The binding site on this thioredoxin from Roseimicrobium poses a problem of mixed chemistry. Aliphatic and aromatic side chains, which gain from being buried, lie beside aspartates, a histidine and an arginine, which need water or polar partners. A binder, here an antibody Fv, has to accommodate both across a surface of loops and helix. All structures and binding outcomes described here come from computational prediction, not from measurement.

Target sequence: MITITDANFEAEVSDSSLPVIVDVWGDHCGSCRAMEPVLKQIATEREGQLKLCKLNLYDAPATGLRFNIRALPTFLFFKEGELVGRHSGTISKDGLLRVGGLL

Starting design: VH: EVQLVQSGAEVKKPGASVKVSCKASGYTFTDHALSWVRQAPGQRLEWMGYIDPENGETKYNEKFTGRVTITRDTSASTAYMELSSLRSEDTAVYYCARDLFPVIDEDDTVFDYWGQGTLVTVSS VL: DIQMTQSPSSLSASVGDRVTITCRASQDVGPLLNWYQQKPGKAPKLLLYYAKHLQSGVPSRFSGSGSGTDYTLTISSLQPEDFATYFCQQGLSDPPTFGGGTKVEIK

Here is the predicted structure of the unmutated complex.
């Protein structure tokens, strides 16, 4: 999984030829940790089909403000640089992929 | 530009109440929580409570529970803090302060803009 | 409540000096630690948030570091306008709490 910062967001997300899932997380978030196995499973199963990224809200505050992040975890879904979906909180693997239109 | 302009200095007697106003401009008033923070002479800053201007929800420091009431008037883009049953140890400068980020479900407090402060003097 | 301890409580320095101020929290707050500057008779001004991120309009001579319970504010080359009191503040939990301050005075 690729780490997103305020500096590389455009290159990794906006310019991506693949659909992108951005996991917005933070240091004191237990439910963010609970989602890590789900995201690793998606990353393995969908290699070459989608890009999984992680964004620490406290390392990327400008990006957090841009997307109005109000809860953790928040998953942002991008296709061709456009935000096409979002979900806040824990969710099943299939639920997450369904929100992104990736099933 | 973001500005927080507070009402002027107050002189009060013990047992009275004071109400300080904080008028916001340069941003969407309902997008940011507003806190009240005081500083007694020579003392550290002390958070009193906040209001979410969107829904009027408040939270108070338990030290002040029962004496502090925070309100807002969204049409005037103004928040108010009322402190009752004043004592001499309530002599302080009272600030309003804006949270940097939009209203957040979890605690995550950063005060990016501050009012100029309102001196409240409590003396007999 | 999370206690915030600053050191030193005061220091004397000359223009051009490198100044280092420390802040210790009674528990892990990282990186939800902010720094403010306050001049006499004025409101605090945000310098840094989330330990290291510079607020808009703050000069790059200010920097922050640290994690967990221990944080540092550094002024790389002290300027005449930097003589002030500096406060840390944890933003992890309510009530947000402030350090006792560090007064930076002209030598």
């Amino acid at each position: 999984m690729i780490t997103i910062t305020d500096a590389n967001f455009e290159a990794e997300v906006s310019d991506s030829s693949l659909p992108v899932i951005v996991d917005v997380w933070g240091d004191h978030c237990g439910s963010c940790r609970a989602m890590e196995p789900v995201l690793k499973q998606i990353a393995t199963e969908r290699e070459g089909q989608l890009k999984l990224c992680k964004l620490n809200l406290y390392d990327a505050p400008a990006t957090g403000l841009r997307f109005n992040i109000r809860a953790l975890p928040t998953f942002l879904f991008f296709k061709e640089g456009e935000l096409v979906g979002r979900h806040s909180g824990t969710i099943s693997k299939d639920g997450l992929l369904r929100v992104g239109g990736l099933l | 530009e973001v500005q927080l302009v507070q009402s002027g200095a107050e002189v009060k007697k013990p047992g009275a109440s004071v109400k300080v106003s904080c008028k916001a401009s340069g941003y969407t008033f309902t997008d940011h929580a507003l806190s009240w923070v005081r500083q007694a002479p020579g003392q550290r800053l002390e958070w009193m409570g906040y209001i979410d201007p969107e829904n009027g929800e408040t939270k108070y420091n338990e030290k002040f529970t029962g004496r502090v009431t925070i309100t807002r008037d969204t049409s005037a883009s103004t928040a108010y803090m009322e402190l009752s049953s004043l004592r001499s140890e309530d002599t302080a400068v009272y600030y309003c302060a804006r949270d940097l980020f939009p209203v957040i479900d979890e605690d995550d407090t950063v005060f990016d803009y501050w009012g100029q402060g309102t001196l409240v003097t409590v003396s007999s | 409540d999370i206690q915030m301890t600053q050191s030193p409580s005061s220091l004397s320095a000359s223009v051009g000096d490198r100044v280092t101020i420390t802040c210790r929290a009674s528990q892990d707050v990282g990186p939800l630690l902010n720094w403010y500057q306050q001049k006499p008779g004025k409101a605090p001004k945000l310098l840094l948030y989330y330990a290291k991120h510079l607020q808009s309009g703050v000069p790059s001579r200010f920097s922050g570091s640290g994690s967990g319970t221990d944080y540092t504010l550094t002024i790389s080359s002290l300027q005449p306008e930097d003589f002030a009191t500096y406060f840390c503040q944890q933003g992890l939990s309510d009530p947000p709490t402030f350090g006792g301050g560090t007064k930076v005075e002209i030598k």

Numbering is sequential along each chain, and residues labelled heavy or light belong to the antibody. Initially, heavy CDR-H3 rests against target Pro61, Leu65 and Arg70, while the light chain meets target Asp27, His28, Tyr58, Asp59 and Pro61. Each variant is built from the working design, the best obtained up to that point.

## Variant 1

Once light Leu32Ser and Leu92Thr are made, the binder is predicted to grip the target far more loosely than the starting design does. Light Leu32 in CDR-L1 ordinarily packs against target Tyr58, and light Leu92 in CDR-L3 against target His28. Smaller hydroxyl-bearing side chains probably cover these rings poorly, but the variant has no reliable bound structure to inspect. The starting design stays.

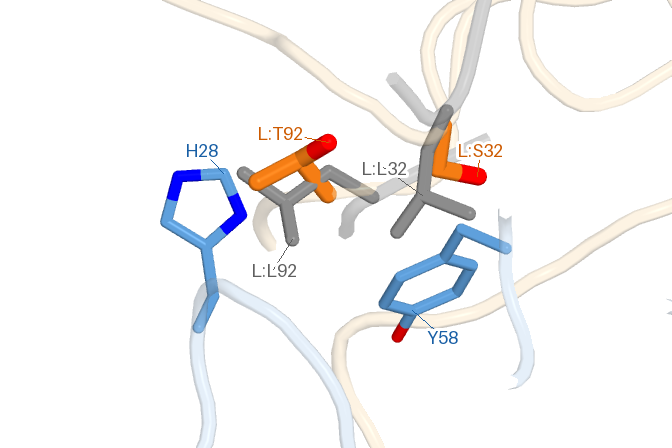
Light Leu32Ser and Leu92Thr near target His28 and Tyr58, with old side chains gray, new ones orange and target residues blue. Only one of the repeated predictions is pictured each time, with dashes for its possible hydrogen bonds; the text counts only contacts that most of the models share.

## Variant 2

The heavy Pro102Asn and Val103Leu variant is predicted to be the stronger binder. Within CDR-H3, heavy Val103 only grazes target Arg70, whereas the longer leucine packs against target Leu57, Ile69 and Arg70. Heavy residue 102 trades glancing contacts with target Leu65 and Asn68 for one with Arg70. Elsewhere, heavy Glu54 gains a salt bridge to target Arg70, heavy Leu100 reaches target Leu65, and heavy Phe101 reaches target Gly64. Better hydrophobic burial and a resettled loop may both contribute. Both substitutions enter the working design.

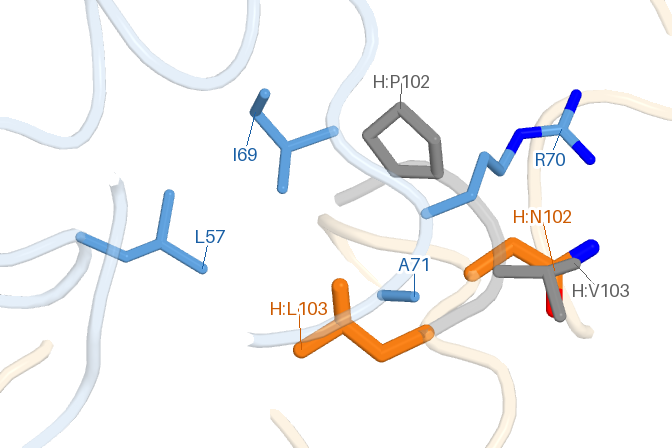
Heavy Pro102Asn and Val103Leu near target Leu57, Ile69, Arg70 and Ala71, with the earlier binder laid onto the new pose.

## Variant 3

For heavy Leu103Ile with light Gly30Leu, predicted binding is much lower, and the pair is dropped. No dependable pose remains to preserve the packing of heavy Leu103 or the backbone hydrogen bond from light Gly30 to target His28. Isoleucine branches closer to the backbone and may fit differently, or a leucine in place of glycine may crowd CDR-L1.

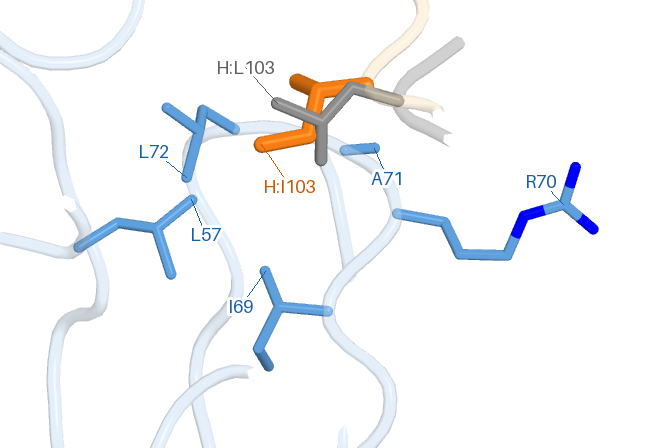
Heavy Leu103Ile near target Leu57, Ile69, Arg70, Ala71 and Leu72.

## Variant 4

With heavy Ile104Ala and light Leu92Ile in place, the binder is expected to hold the target about as tightly as the working design, which is retained. Heavy residue 104 still hydrogen-bonds to target Arg70, backbone to backbone, an interaction that needs no large side chain. Light Ile92 lies against target His28 as leucine does.

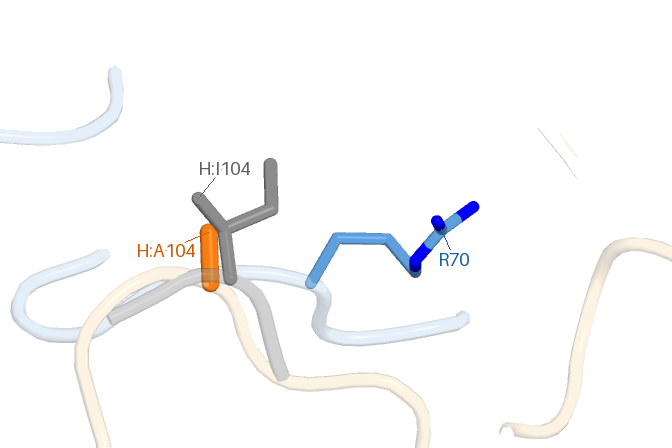
Heavy Ile104Ala beside target Arg70.

## Variant 5

The variant carrying heavy Phe101Gly and light His53Gln is modelled as a far weaker binder and is set aside. Glycine removes the ring that covers target Leu57, Gly64 and Leu65. Glutamine replaces a CDR-L2 histidine that hydrogen-bonds to the backbone of target Tyr58 and packs against Asp59 and Pro61. Either loss could matter, and the bound arrangement is too uncertain to separate them.

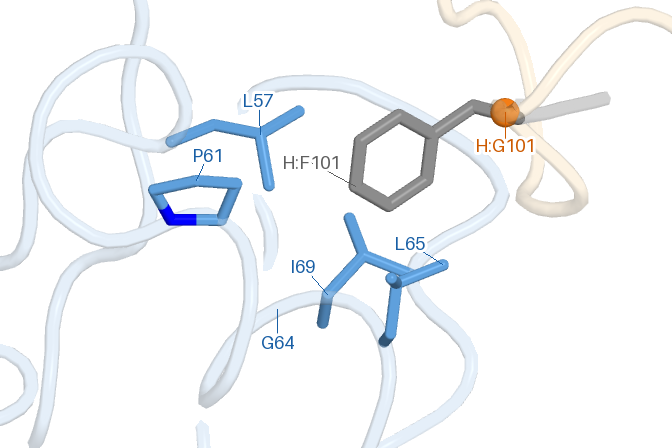
Heavy Phe101Gly, laid onto the working design's pose, near target Leu57, Pro61, Gly64, Leu65 and Ile69.

## Variant 6

For heavy Ile104Val with light Leu92Gly, computed binding is steady, so the working design stands. Valine keeps the main-chain bond to target Arg70, while light Gly92 has no persistent target contact. Packing on target His28 from this position thus appears dispensable, which points toward light Leu32Ser as the likelier problem in variant 1.

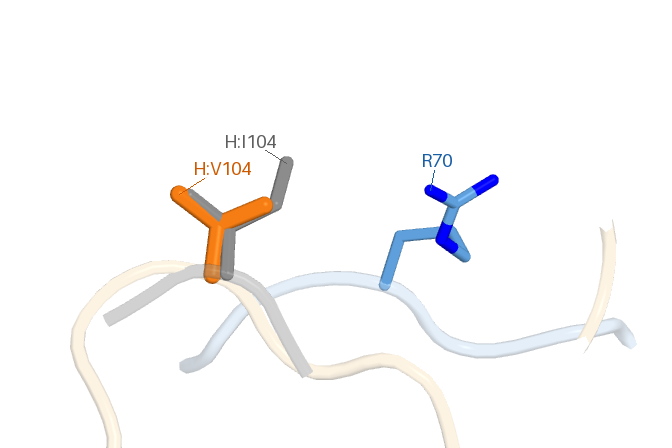
Heavy Ile104Val beside target Arg70.

## Variant 7

Once light Pro31Leu and His53Tyr are introduced, the predicted grip is far looser, and neither is kept. Light Pro31 normally rests on target Asp27 and Tyr58 and restricts the CDR-L1 backbone. Leucine lifts that restriction, and tyrosine may be too long to reproduce the hydrogen bond from light His53 to the target backbone. No trustworthy pose is available to test either idea.

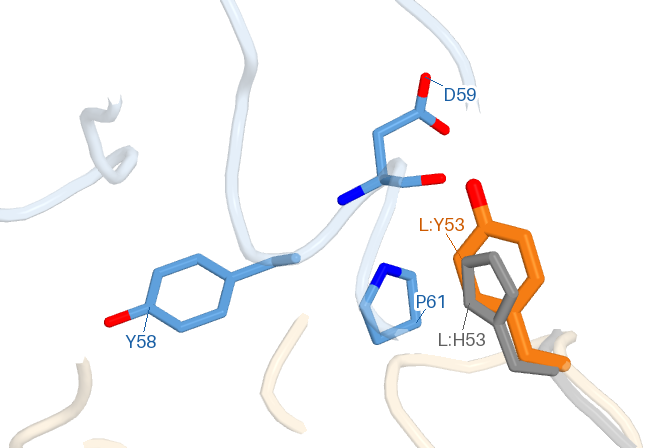
Light His53Tyr, laid onto the working design's pose, near target Tyr58, Asp59 and Pro61.

## Variant 8

The heavy Glu106Leu and light Tyr50Trp variant comes out as the stronger binder in the prediction. Heavy Glu106 only skims target Cys29 and Leu72, whereas leucine packs against Leu72, a natural partner for a nonpolar side chain. The larger ring of light Trp50 adds target Leu57 to the existing contacts with Tyr58 and Pro61. Heavy Ile104 also gains packing on target Arg70.

In exchange, heavy Asp31 loses a salt bridge to target Arg70, heavy Leu100 leaves target Leu65, and heavy Phe101 leaves target Leu57. The new packing apparently outweighs these losses, and both substitutions are carried forward.

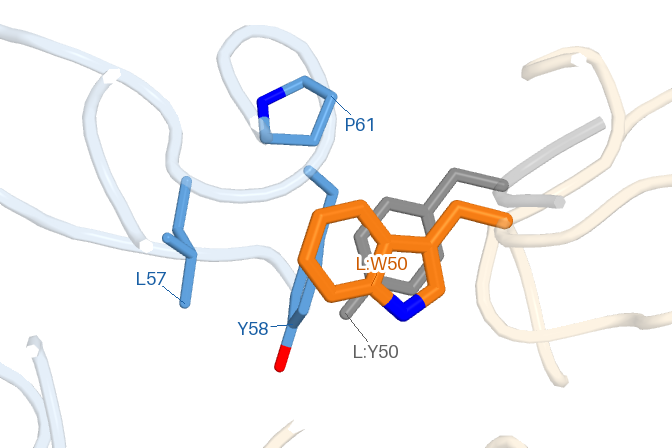
Light Tyr50Trp near target Leu57, Tyr58 and Pro61.

## Variant 9

For heavy Leu103Tyr with light Leu92Trp, predicted binding is much lower, and both are discarded. Heavy Tyr103 keeps target Leu57 and Arg70 and adds Ile69, and light Trp92 still meets target His28. These contacts do not explain the decline, although the bulkier rings may introduce strain.

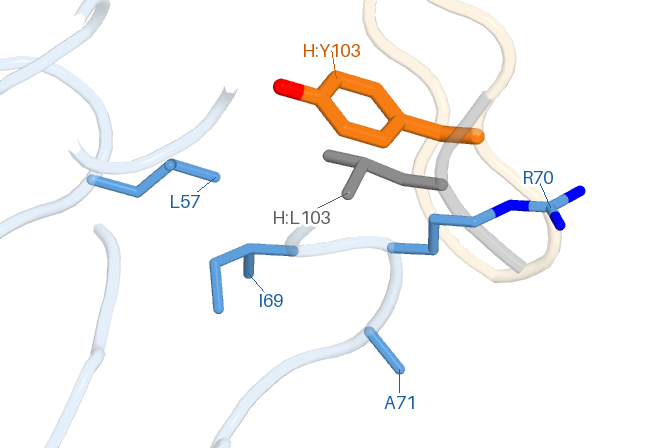
Heavy Leu103Tyr near target Leu57, Ile69, Arg70 and Ala71.

## Variant 10

Once heavy Phe101Met and Leu103Lys are made, the binder is predicted to hold about as tightly as the working design, which remains unchanged. Heavy Met101 gives up packing on target Pro61 and Leu65 and merely brushes Leu57 and Ile69. Heavy Lys103 makes no lasting contact where leucine meets target Leu57 and Arg70. Heavy Ile104 loses both its hydrogen bond and its packing with target Arg70, which heavy Leu106 now contacts. That lone gain hardly accounts for the outcome, which suggests that CDR-H3 has more than one workable arrangement.

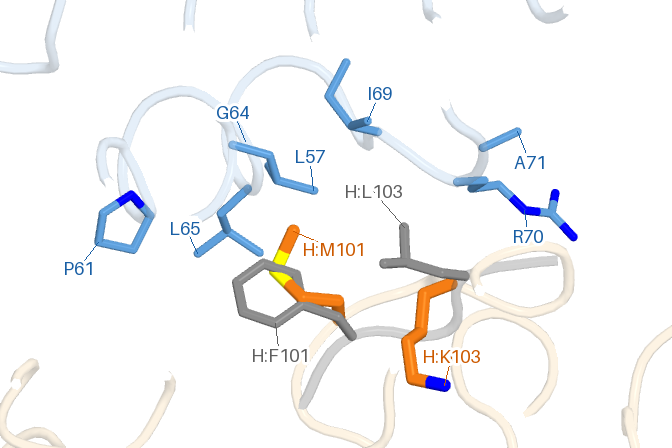
Heavy Phe101Met and Leu103Lys near target Leu57, Pro61, Leu65, Ile69 and Arg70.

## Variant 11

The light Gly30Ser and Leu92Ile variant is computed to be the weaker binder and is not adopted. Both contacts with target His28 persist, the backbone hydrogen bond from light residue 30 and the packing from light residue 92. Because isoleucine is tolerated in variant 4, albeit in another background, serine is the likelier cause, perhaps because this loop is best served by glycine's backbone freedom.

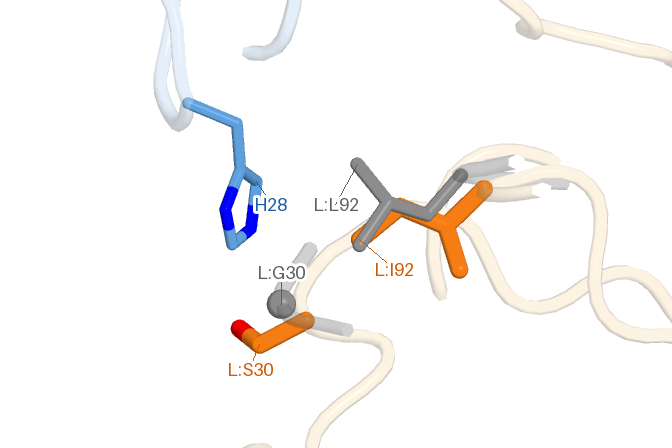
Light Gly30Ser and Leu92Ile beside target His28.

## Variant 12

For heavy Asn102Pro with Ile104Val, modelled binding is essentially unchanged, and the working design is kept. Heavy Asn102 by now makes a backbone hydrogen bond to target Arg70, whereas proline only grazes target Ile69 and Arg70. Heavy Val104 loses packing on target Arg70 but preserves the main-chain bond. Tolerance of the restored proline hints that leucine supplies more of the gain in variant 2.

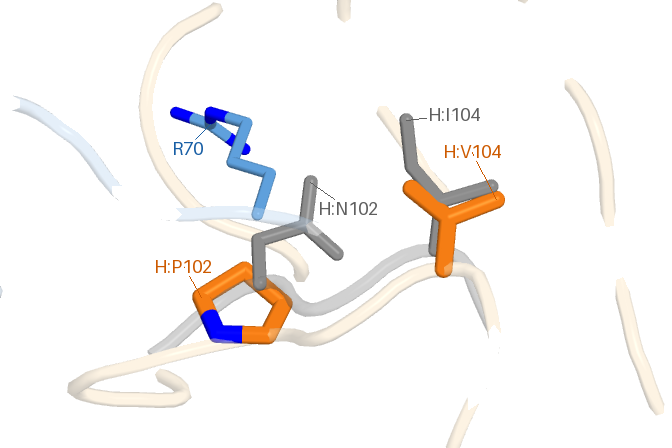
Heavy Asn102Pro and Ile104Val beside target Arg70.

## Variant 13

With heavy Phe101Leu and light Tyr49Glu, the binder is expected to grip far more loosely, so both are rejected. Heavy Leu101 leaves target Pro61 and Leu65 for slight contact with Leu57 and Ile69. Light Glu49, in the framework, scarcely reaches target Pro61, which tyrosine covers. Heavy Leu103 and Ile104 also lose packing on target Leu57 and Arg70, respectively. Since methionine at heavy 101 shifts similarly without a net penalty in variant 10, exchanging an aromatic ring for a charge beside target Pro61 may be the greater cost.

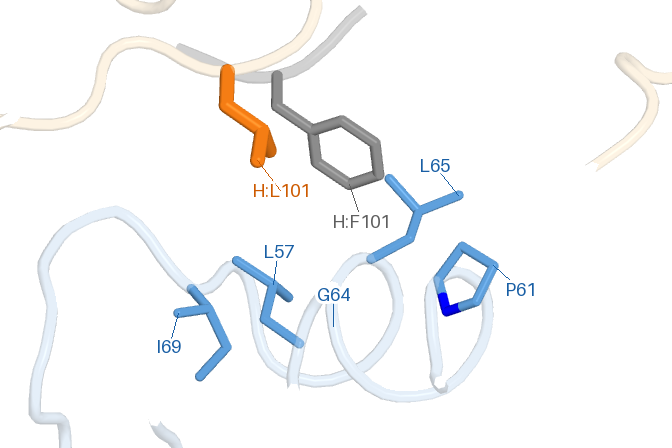
Heavy Phe101Leu near target Leu57, Pro61, Gly64, Leu65 and Ile69.

## Variant 14

The variant combining heavy Asp99Gly and light Trp50Tyr is predicted to be the stronger binder. Neither aspartate nor glycine at heavy 99 contacts the target consistently. The restored light Tyr50 keeps target Tyr58 and Pro61 but releases Leu57. Heavy Phe101 regains target Leu57 and Gly64, and heavy Leu100 regains target Leu65.

Packing of heavy Ile104 on target Arg70 and of heavy Leu106 on target Leu72 is lost, as is the salt bridge from light Lys52 to target Asp59. Glycine may let CDR-H3 settle against the helix while the smaller tyrosine makes room, though their effects are not separated. This becomes the working design.

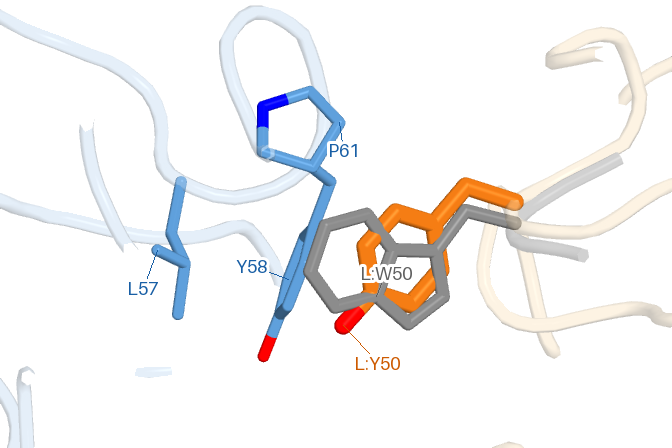
Light Trp50Tyr near target Leu57, Tyr58 and Pro61.

## Variant 15

For light Leu32His with Tyr50Asp, predicted binding falls steeply, and neither is retained. Both original side chains pack against target Tyr58, and light Tyr50 also covers target Pro61. Polar replacements probably suit these surfaces badly, and aspartate may be repelled by nearby target Asp59. No convincing complex is obtained.

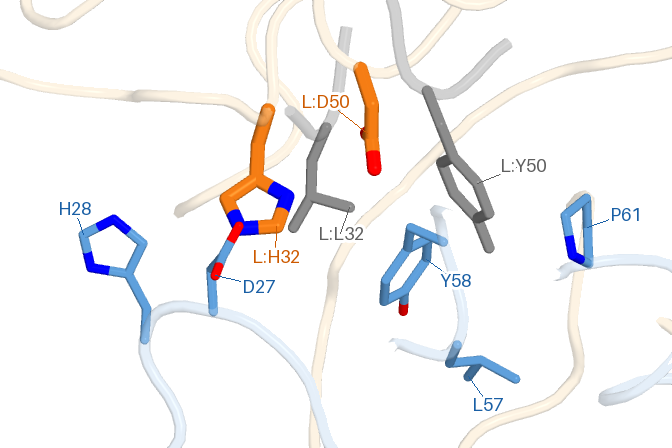
Light Leu32His and Tyr50Asp near target Asp27, His28, Leu57, Tyr58 and Pro61.

## Variant 16

Once heavy Phe101Glu and light Pro31Glu are made, the modelled grip is much looser, and the working design stays. The variant has no well-defined pose. One carboxylate would face target Leu57 and Leu65, where burying charge is costly, and the other would replace the proline lying against target Asp27 and Tyr58, risking repulsion from the aspartate.

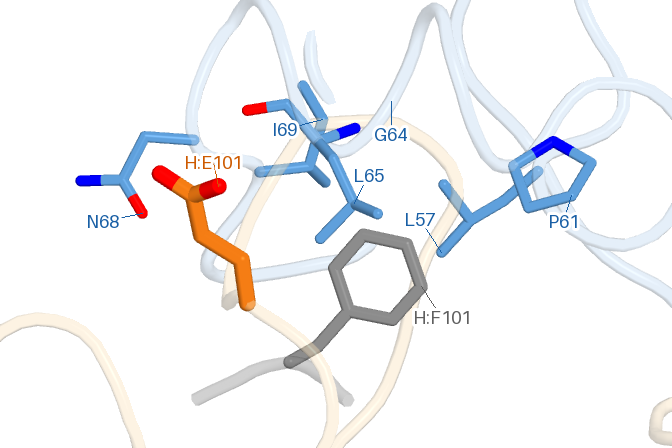
Heavy Phe101Glu, laid onto the working design's pose, near target Leu57, Pro61, Gly64, Leu65 and Ile69.

## Variant 17

The heavy Ile104Phe and light Leu32Met variant is predicted to be the weaker binder and is not carried forward. Heavy Phe104 retains the backbone bond to target Arg70, and light Met32 still packs against target Tyr58. The contacts leave the decline unexplained, though the ring's bulk or methionine's flexibility could contribute.

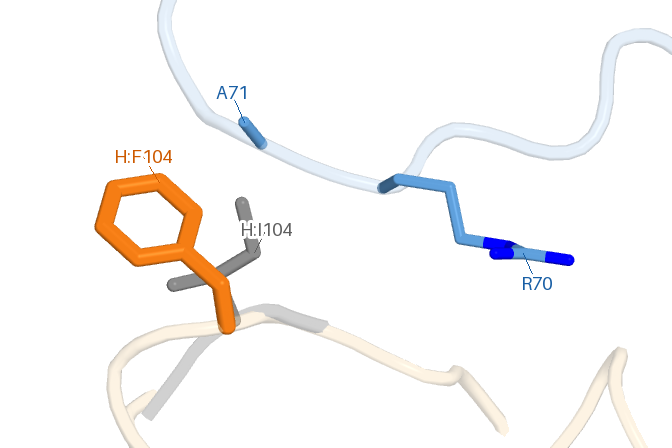
Heavy Ile104Phe beside target Arg70 and Ala71.

## The final design and what the target favors

The best design is variant 14, with a confidently modelled interface and predicted binding far stronger than at the start. It carries heavy Asp99Gly, Pro102Asn, Val103Leu and Glu106Leu, and its light chain has returned to the starting sequence.

Final design: VH: EVQLVQSGAEVKKPGASVKVSCKASGYTFTDHALSWVRQAPGQRLEWMGYIDPENGETKYNEKFTGRVTITRDTSASTAYMELSSLRSEDTAVYYCARGLFNLIDLDDTVFDYWGQGTLVTVSS VL: DIQMTQSPSSLSASVGDRVTITCRASQDVGPLLNWYQQKPGKAPKLLLYYAKHLQSGVPSRFSGSGSGTDYTLTISSLQPEDFATYFCQQGLSDPPTFGGGTKVEIK

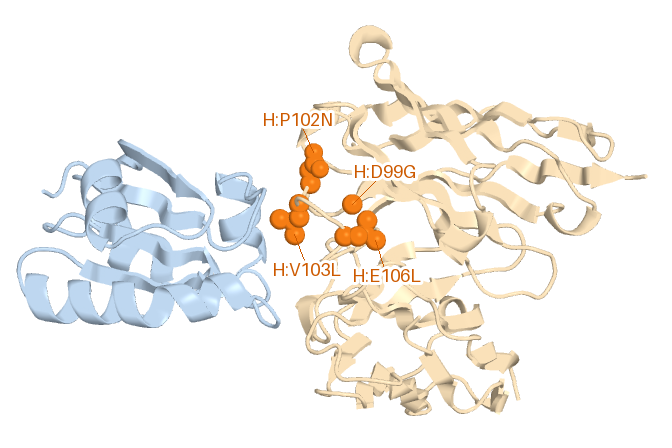
The whole final complex, with the target pale blue, the binder pale orange and side chains that differ from the start as orange spheres.

The predictions favor nonpolar cover for target Leu57, Gly64, Leu65 and Ile69, supplied by heavy Leu100, Phe101 and Leu103, with the flexible heavy Gly99 just before them. Methionine at heavy 101 with lysine at 103 is tolerated, so this solution is not unique. Target Arg70 takes salt bridges from heavy Asp31 and Glu54 and hydrogen bonds involving the backbone at heavy Thr30 and Ile104. Alanine or valine also serves at heavy 104.

Around target Tyr58 and Pro61, the predictions favor light Pro31 and Leu32, aromatic rings at light 49 and 50, and light His53 for its bond to the target backbone. Beside target His28, they favor glycine at light 30 and accept leucine, isoleucine or glycine at light 92.

Because the substitutions come in pairs, individual penalties remain inferences. On that basis, the predictions argue against acidic residues at heavy 101 or light 31, 49 and 50, polar residues at light 32, replacement of light Gly30 or His53, and added aromatic bulk at heavy 103, heavy 104 or light 92.